The starting nanobody sits on loops of its target, a BspA family leucine-rich repeat surface protein from an uncultured Fibrobacter.

Target: MNFIDVSKITDMSDLFSDEDLSQFAGDISQWDVSRVADMSRMFENSQFNGDISKWNVSKVTNMWGMFSGSQFTGDLNKWKVSDGTDMEDAFMDSALEKMGKIPKWYKPKEDFFGGEYVPDYTKNMLI

Starting binder: QVQLQESGGGLVQAGGSLRLSCAAAGRTKNIRQTGWFRQAPGKEREFVGTMKFLASRKYYADSVKGRFIISRDNAKNTVYLQMNSLKPEDTAVYYCAARVPPGDGGNTSYYWGQGTQVTVSS

Predicted structure:
């Protein structure tokens, strides 16, 4: 899959979340994602566990649910994610959440009906 | 741009059950979270429970845990509150709410229904 030129793509929302593609296991480590803005639900409920640690995600503004329910266990700590990026639910019910290995940059602006009751996914994963 | 309408309230004896419905209309695909709140006479509005859209993860106030169950029917754009083992202390107006993330340059939006009365007699 690395031979597919994605360098002009701006929207990769739900790309691998469909049942037909949720079991995708191809190598996409060399994809140029530097122009992508929307990665919401990209790996939602996906079996994908390939290396994406070197992706330049600095222009992504929407990571809503990106790895929700995902089996991904890779290390994303080197990603440079902007403070303004919408990362709500990005790791909810994910393998990374269950392992306690959510990336250190994950700081969602949890807004729970006026901010008074914000769930902390790391504190609530054992319910 | 989201309209919410509660229904299913009424009078019930203590120990009984009711199911509330919250029908959503408008730009419902933008909803990130739904919740239930209640307000008893002379009291501040209090949290009852909430449900995230993407995962079926649910959170409840301690006063209703084990008795109240939130569920969702995406085909009908409707959220439910199943209230079991009702107590007189559950008497309140019940509101559903939806949280929508900001659009370009905007703030998070909160939409509320008009409320439905639940009265639990002893």
């Amino acid at each position: 899959m690395n031979f597919i030129d994605v360098s002009k793509i701006t929207d990769m929302s739900d790309l691998f979340s469909d049942e037909d593609l949720s079991q995708f296991a191809g190598d996409i480590s060399q994809w140029d994602v530097s122009r992508v803005a929307d990665m919401s639900r990209m790996f939602e409920n996906s079996q994908f566990n390939g290396d994406i640690s070197k992706w330049n995600v600095s222009k992504v503004t929407n990571m809503w649910g990106m790895f929700s329910g995902s089996q991904f266990t890779g290390d994303l700590n080197k990603w440079k994610v902007s403070d303004g990026t919408d990362m709500e639910d990005a790791f909810m019910d994910s393998a990374l959440e269950k392992m306690g290995k959510i990336p250190k940059w994950y700081k969602p602006k949890e807004d729970f009906f006026g901010g008074e009751y914000v769930p902390d996914y790391t504190k609530n994963m054992l319910i | 741009q989201v309209q919410l309408q509660e229904s299913g309230g009424g009078l019930v004896q203590a120990g009984g059950s009711l199911r509330l419905s919250c029908a959503a209309a408008g730009r419902t695909k933008n909803i990130r979270q739904t919740g239930w709140f209640r307000q008893a006479p002379g009291k501040e509005r209090e949290f009852v429970g909430t449900m995230k859209f993407l995962a079926s993860r649910k959170y409840y106030a301690d006063s209703v845990k084990g008795r109240f169950i939130i569920s969702r029917d995406n085909a009908k754009n409707t959220v439910y509150l199943q209230m079991n083992s009702l107590k007189p202390e559950d008497t309140a107006v019940y509101y559903c709410a939806a949280r929508v993330p900001p659009g370009d340059g905007g703030n998070t939006s909160y939409y509320w229904g008009q409320g439905t009365q639940v009265t639990v007699s002893s």

With each chain numbered sequentially, binder Arg32, Lys52 and Arg99 meet an acidic target patch of Asp86, Glu88 and Asp89. CDR2 lies against target Trp64 and Met92, while loop and framework residues surround target Phe112 and Phe113. All complexes here are computer models, and the binding outcomes are predicted from them.

## Step 1: Positions 32 and 34

Problem: The binder takes tyrosine in place of Arg32 and serine in place of Thr34. Arginine touches target Trp64 and salt-bridges Asp86 and Glu88; threonine grazes Phe113. What follows?

Solution: Predicted affinity falls sharply. In a shifted pose, tyrosine touches target Trp64 and hydrogen-bonds to Asp86. The lost salt bridges probably matter, though serine may contribute.

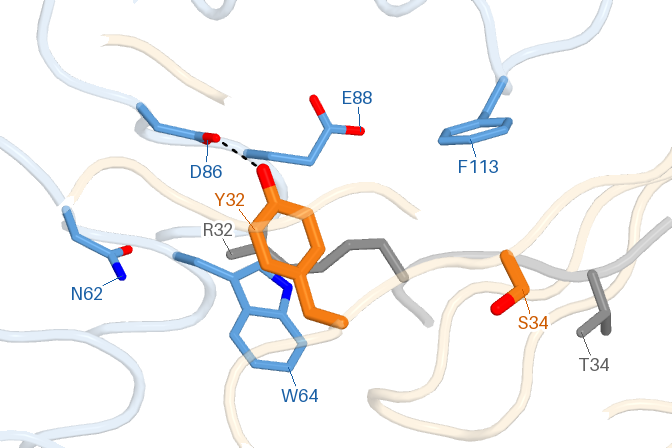
Tyr32 and Ser34 (orange, old side chains gray) near target Trp64, Asp86, Glu88 and Phe113 (blue). These views use one predicted model apiece and draw its polar contacts as dashes; the discussion ignores those that don't recur across predictions.

## Step 2: Positions 32 and 52

Problem: What about tyrosine in place of Arg32 with glutamine in place of Lys52, which salt-bridges target Glu88 and Asp89?

Solution: The pair is expected to hurt badly. No reliable pose emerges, plausibly because two charges facing the acidic patch disappear.

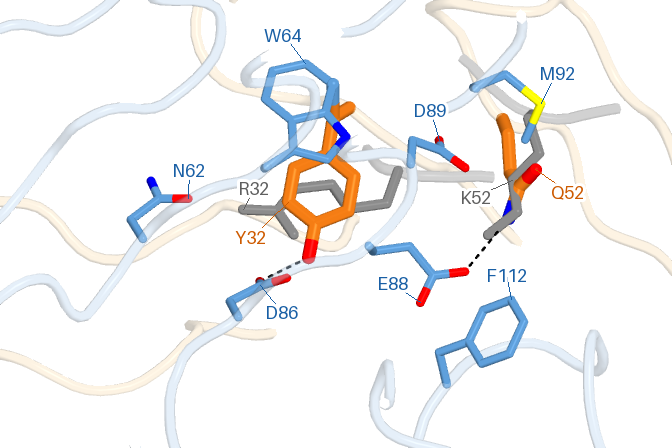
New Tyr32 and Gln52 with target Asp86, Glu88 and Asp89.

## Step 3: Position 32

Problem: How does histidine in place of Arg32 suit the same target acids?

Solution: Predicted affinity falls. The binder shifts, and histidine retains only target Trp64. Shorter and mostly neutral, it seems unable to reproduce arginine's salt bridges.

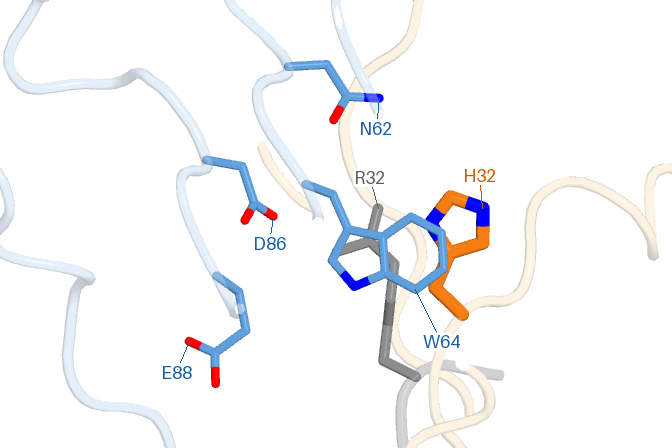
New His32 with target Trp64, Asp86 and Glu88.

## Step 4: Position 32

Problem: And phenylalanine in place of Arg32, beside target Trp64?

Solution: Predicted affinity falls steeply, with no dependable pose. Every ring tried here loses, suggesting that positive charge matters more than aromatic packing.

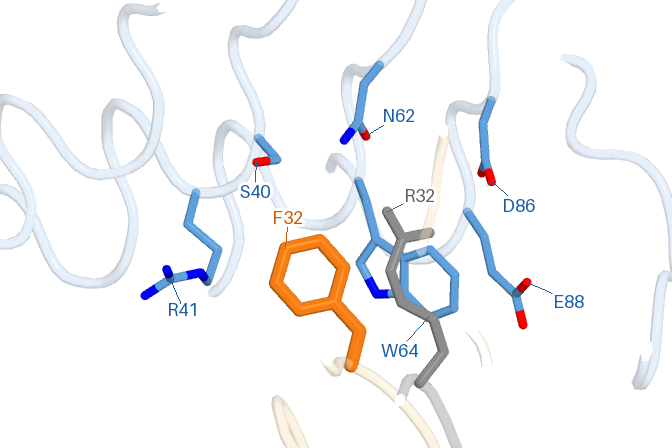
New Phe32 with target Trp64, Asp86 and Glu88.

## Step 5: Position 53

Problem: What comes of leucine in place of Phe53, which rests on target Trp64?

Solution: Predicted affinity holds steady, so the edit is dropped. Leucine makes the same contact, so a ring appears unnecessary.

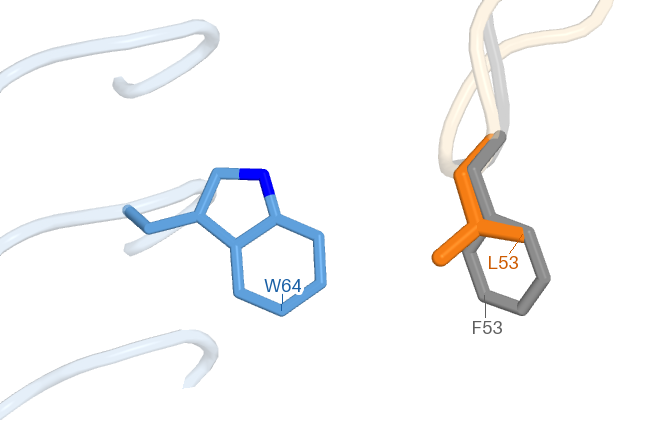
New Leu53 with target Trp64.

## Step 6: Position 35

Problem: The edit is asparagine in place of Gly35, which just brushes target Phe113. Does it help or hurt?

Solution: It is expected to hurt. Asparagine packs against target Phe113, but CDR2 loses contacts with target Trp64 and Met92, perhaps through crowding.

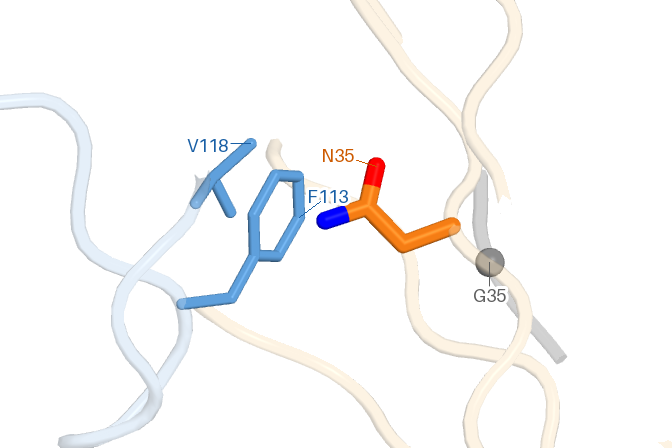
New Asn35 with target Phe113 and Val118.

## Step 7: Position 99

Problem: What happens with histidine in place of Arg99, which salt-bridges target Glu88 and touches Phe113?

Solution: Predicted affinity barely changes, and arginine stays. In a shifted pose, histidine hydrogen-bonds to target Glu88 and meets Phe112, which may compensate.

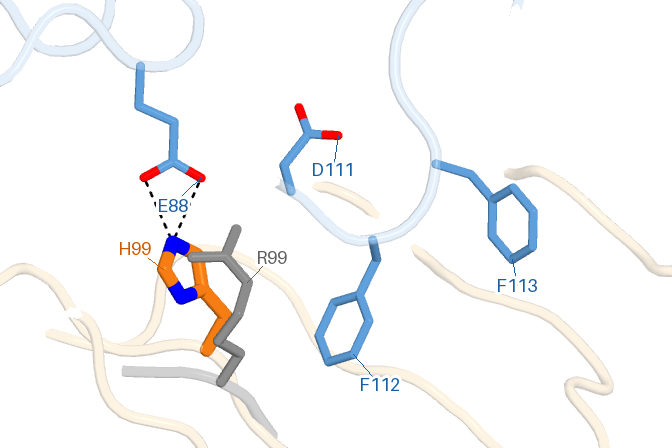
New His99 with target Glu88, Phe112 and Phe113.

## Step 8: Positions 33 and 108

Problem: The binder takes tyrosine in place of Gln33 and asparagine in place of Thr108. Glutamine contacts target Phe112 and Phe113; threonine skims Asp111. What results?

Solution: Predicted affinity falls. Tyrosine keeps both phenylalanines, while asparagine has no steady partner. The pose moves and binder Lys52 loses its bridge to target Glu88, a possible cause attributable to neither edit alone.

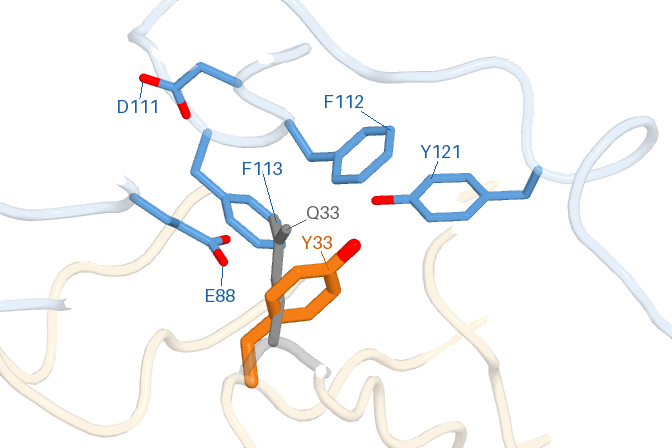
New Tyr33 with target Glu88, Phe112 and Phe113.

## Step 9: Positions 54 and 110

Problem: Consider proline in place of Leu54 and serine in place of Tyr110. Leucine touches target Arg41 and Trp64; tyrosine hydrogen-bonds to Asp111 and touches Phe113. How do they fare?

Solution: Together they are expected to hurt. Proline reaches more of the target, but serine loses tyrosine's contacts. That loss, or proline's rigidity, may be responsible.

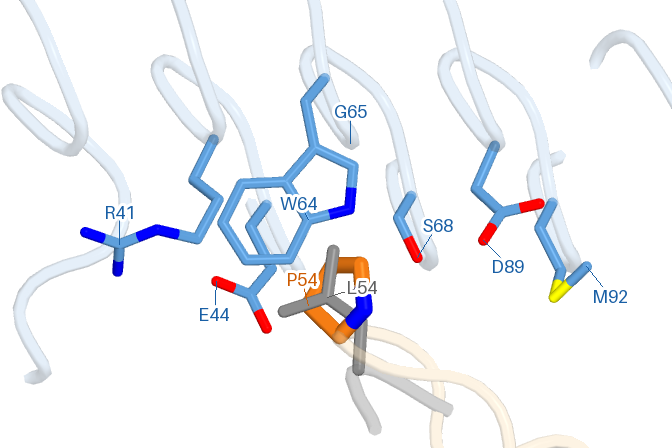
New Pro54 with target Arg41, Glu44 and Trp64.

## Step 10: Positions 54 and 55

Problem: What about methionine in place of Leu54, beside target Arg41 and Trp64, with arginine in place of Ala55, which touches target Met92?

Solution: Predicted affinity rises, and both edits enter the working design. Methionine adds target Gly65, Ser68, Asp89 and Met92 to leucine's contacts. Arginine salt-bridges target Asp93 and hydrogen-bonds to Asn45. Broader packing, charge pairing or both could explain the gain.

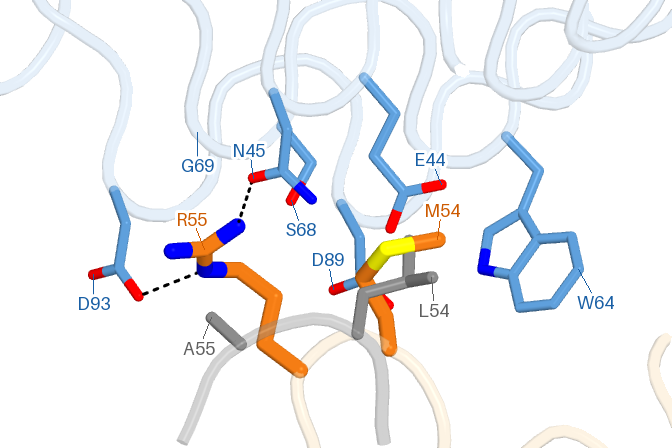
New Met54 and Arg55 with target Asn45, Trp64 and Asp93.

## Step 11: Position 33

Problem: What follows from glutamate in place of Gln33, now resting on target Phe113?

Solution: It is expected to help and joins the working design. Glutamate contacts target Phe112 and Phe113, hydrogen-bonding to the latter's backbone. Binder Arg99 and Tyr110 gain hydrogen bonds to target Asp111, suggesting a better-seated target loop.

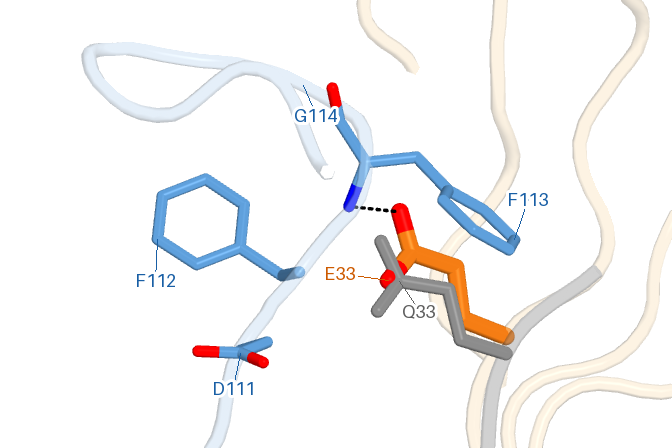
New Glu33 with target Asp111, Phe112 and Phe113.

## Step 12: Position 99

Problem: Consider tyrosine in place of Arg99, which now engages target Glu88, Asp111, Phe112 and Phe113. What changes?

Solution: Predicted affinity falls. Tyrosine keeps only the phenylalanines, and a shift brings binder Glu33 near the like-charged target Asp111. Since histidine holds target Glu88 and is tolerated, losing that polar link probably matters.

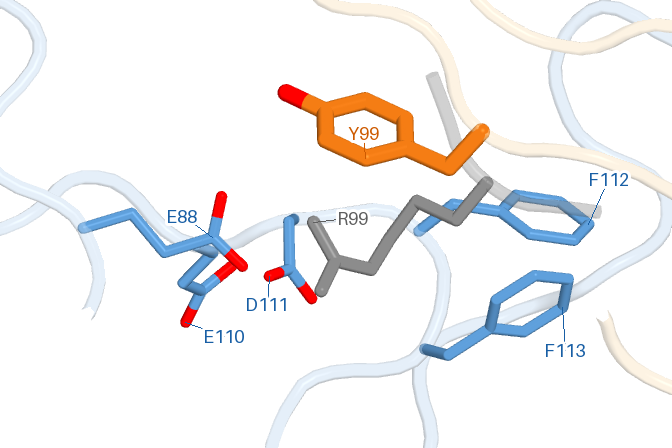
New Tyr99 with target Glu88, Asp111 and Phe112.

## Step 13: Positions 106 and 110

Problem: The binder takes alanine in place of Gly106 and histidine in place of Tyr110. Glycine lacks steady contacts; tyrosine meets target Asp111, Phe113, Pro119 and Asn124. What results?

Solution: Predicted affinity stays about level, and neither is kept. The pose shifts, and histidine hydrogen-bonds to the target backbone from Phe112 to Gly114, apparently an even trade.

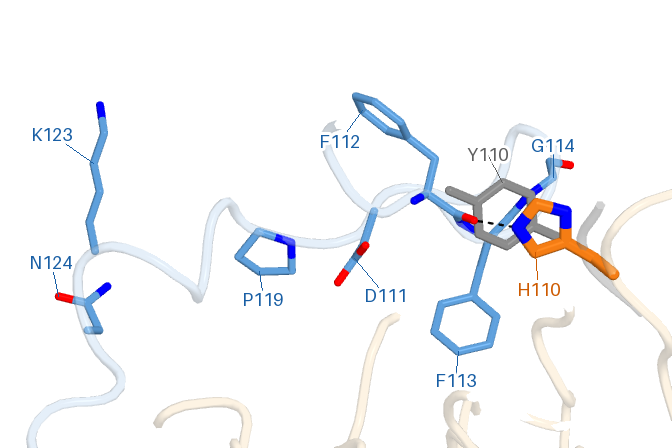
New His110 with target Phe112, Phe113 and Gly114.

## Step 14: Position 110

Problem: Starting from those same contacts, what does histidine in place of Tyr110 do alone?

Solution: It is expected to make little difference, so tyrosine stays. Histidine preserves the contacts, suggesting that either polar ring serves.

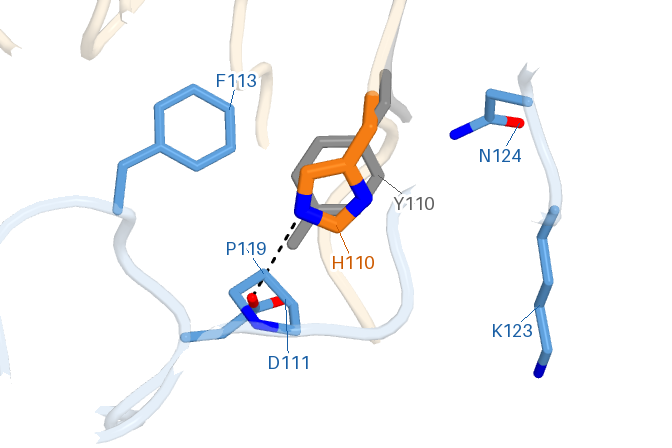
New His110 with target Asp111, Phe113 and Pro119.

## Step 15: Positions 33 and 107

Problem: Consider leucine in place of Glu33 and valine in place of Asn107. Glutamate holds target Phe112 and Phe113; asparagine has no lasting partner. What happens?

Solution: Predicted affinity falls, and both are dropped. Leucine touches target Phe113 but cannot hydrogen-bond to its backbone. That is the likelier cause, though valine, without steady contacts, could act indirectly.

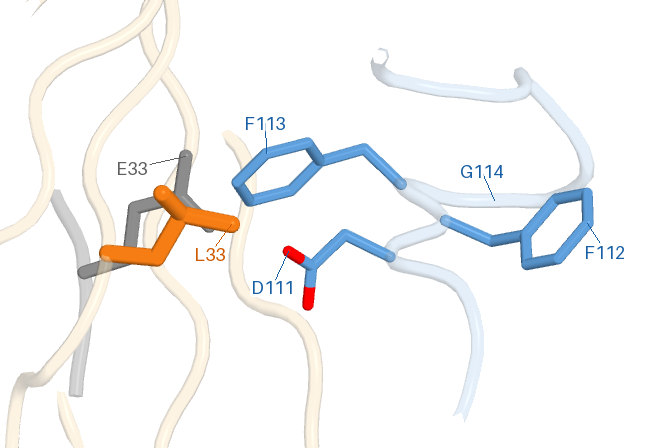
New Leu33 with target Asp111, Phe112 and Phe113.

## What the target wants

The best design carries Glu33, Met54 and Arg55. Its predicted binding is far better than the start's, with moderate confidence in the interface.

Final binder: QVQLQESGGGLVQAGGSLRLSCAAAGRTKNIRETGWFRQAPGKEREFVGTMKFMRSRKYYADSVKGRFIISRDNAKNTVYLQMNSLKPEDTAVYYCAARVPPGDGGNTSYYWGQGTQVTVSS

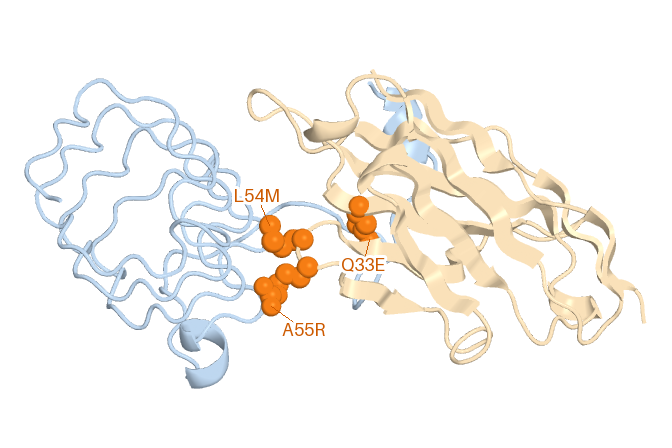
The final complex, with the target pale blue, the binder pale orange and the changed side chains as orange spheres.

The predictions favor positive binder residues facing the target's acids: Arg32 most clearly, alongside Lys52, Arg55 and Arg57. They also favor Met54, tested only with Arg55, as a flexible hydrophobic group between target Trp64 and Met92.

Around target Phe113, which binder Phe37 and Phe47 help enclose, the preferred binder residues are glutamate at 33, a polar ring at 110, and a hydrogen-bond donor at 99 that reaches target Glu88. The predictions argue against rings at 32, asparagine at 35 and tyrosine at 99. Tyrosine or leucine at 33, proline at 54 and serine at 110 are suspect too, though tested only in pairs.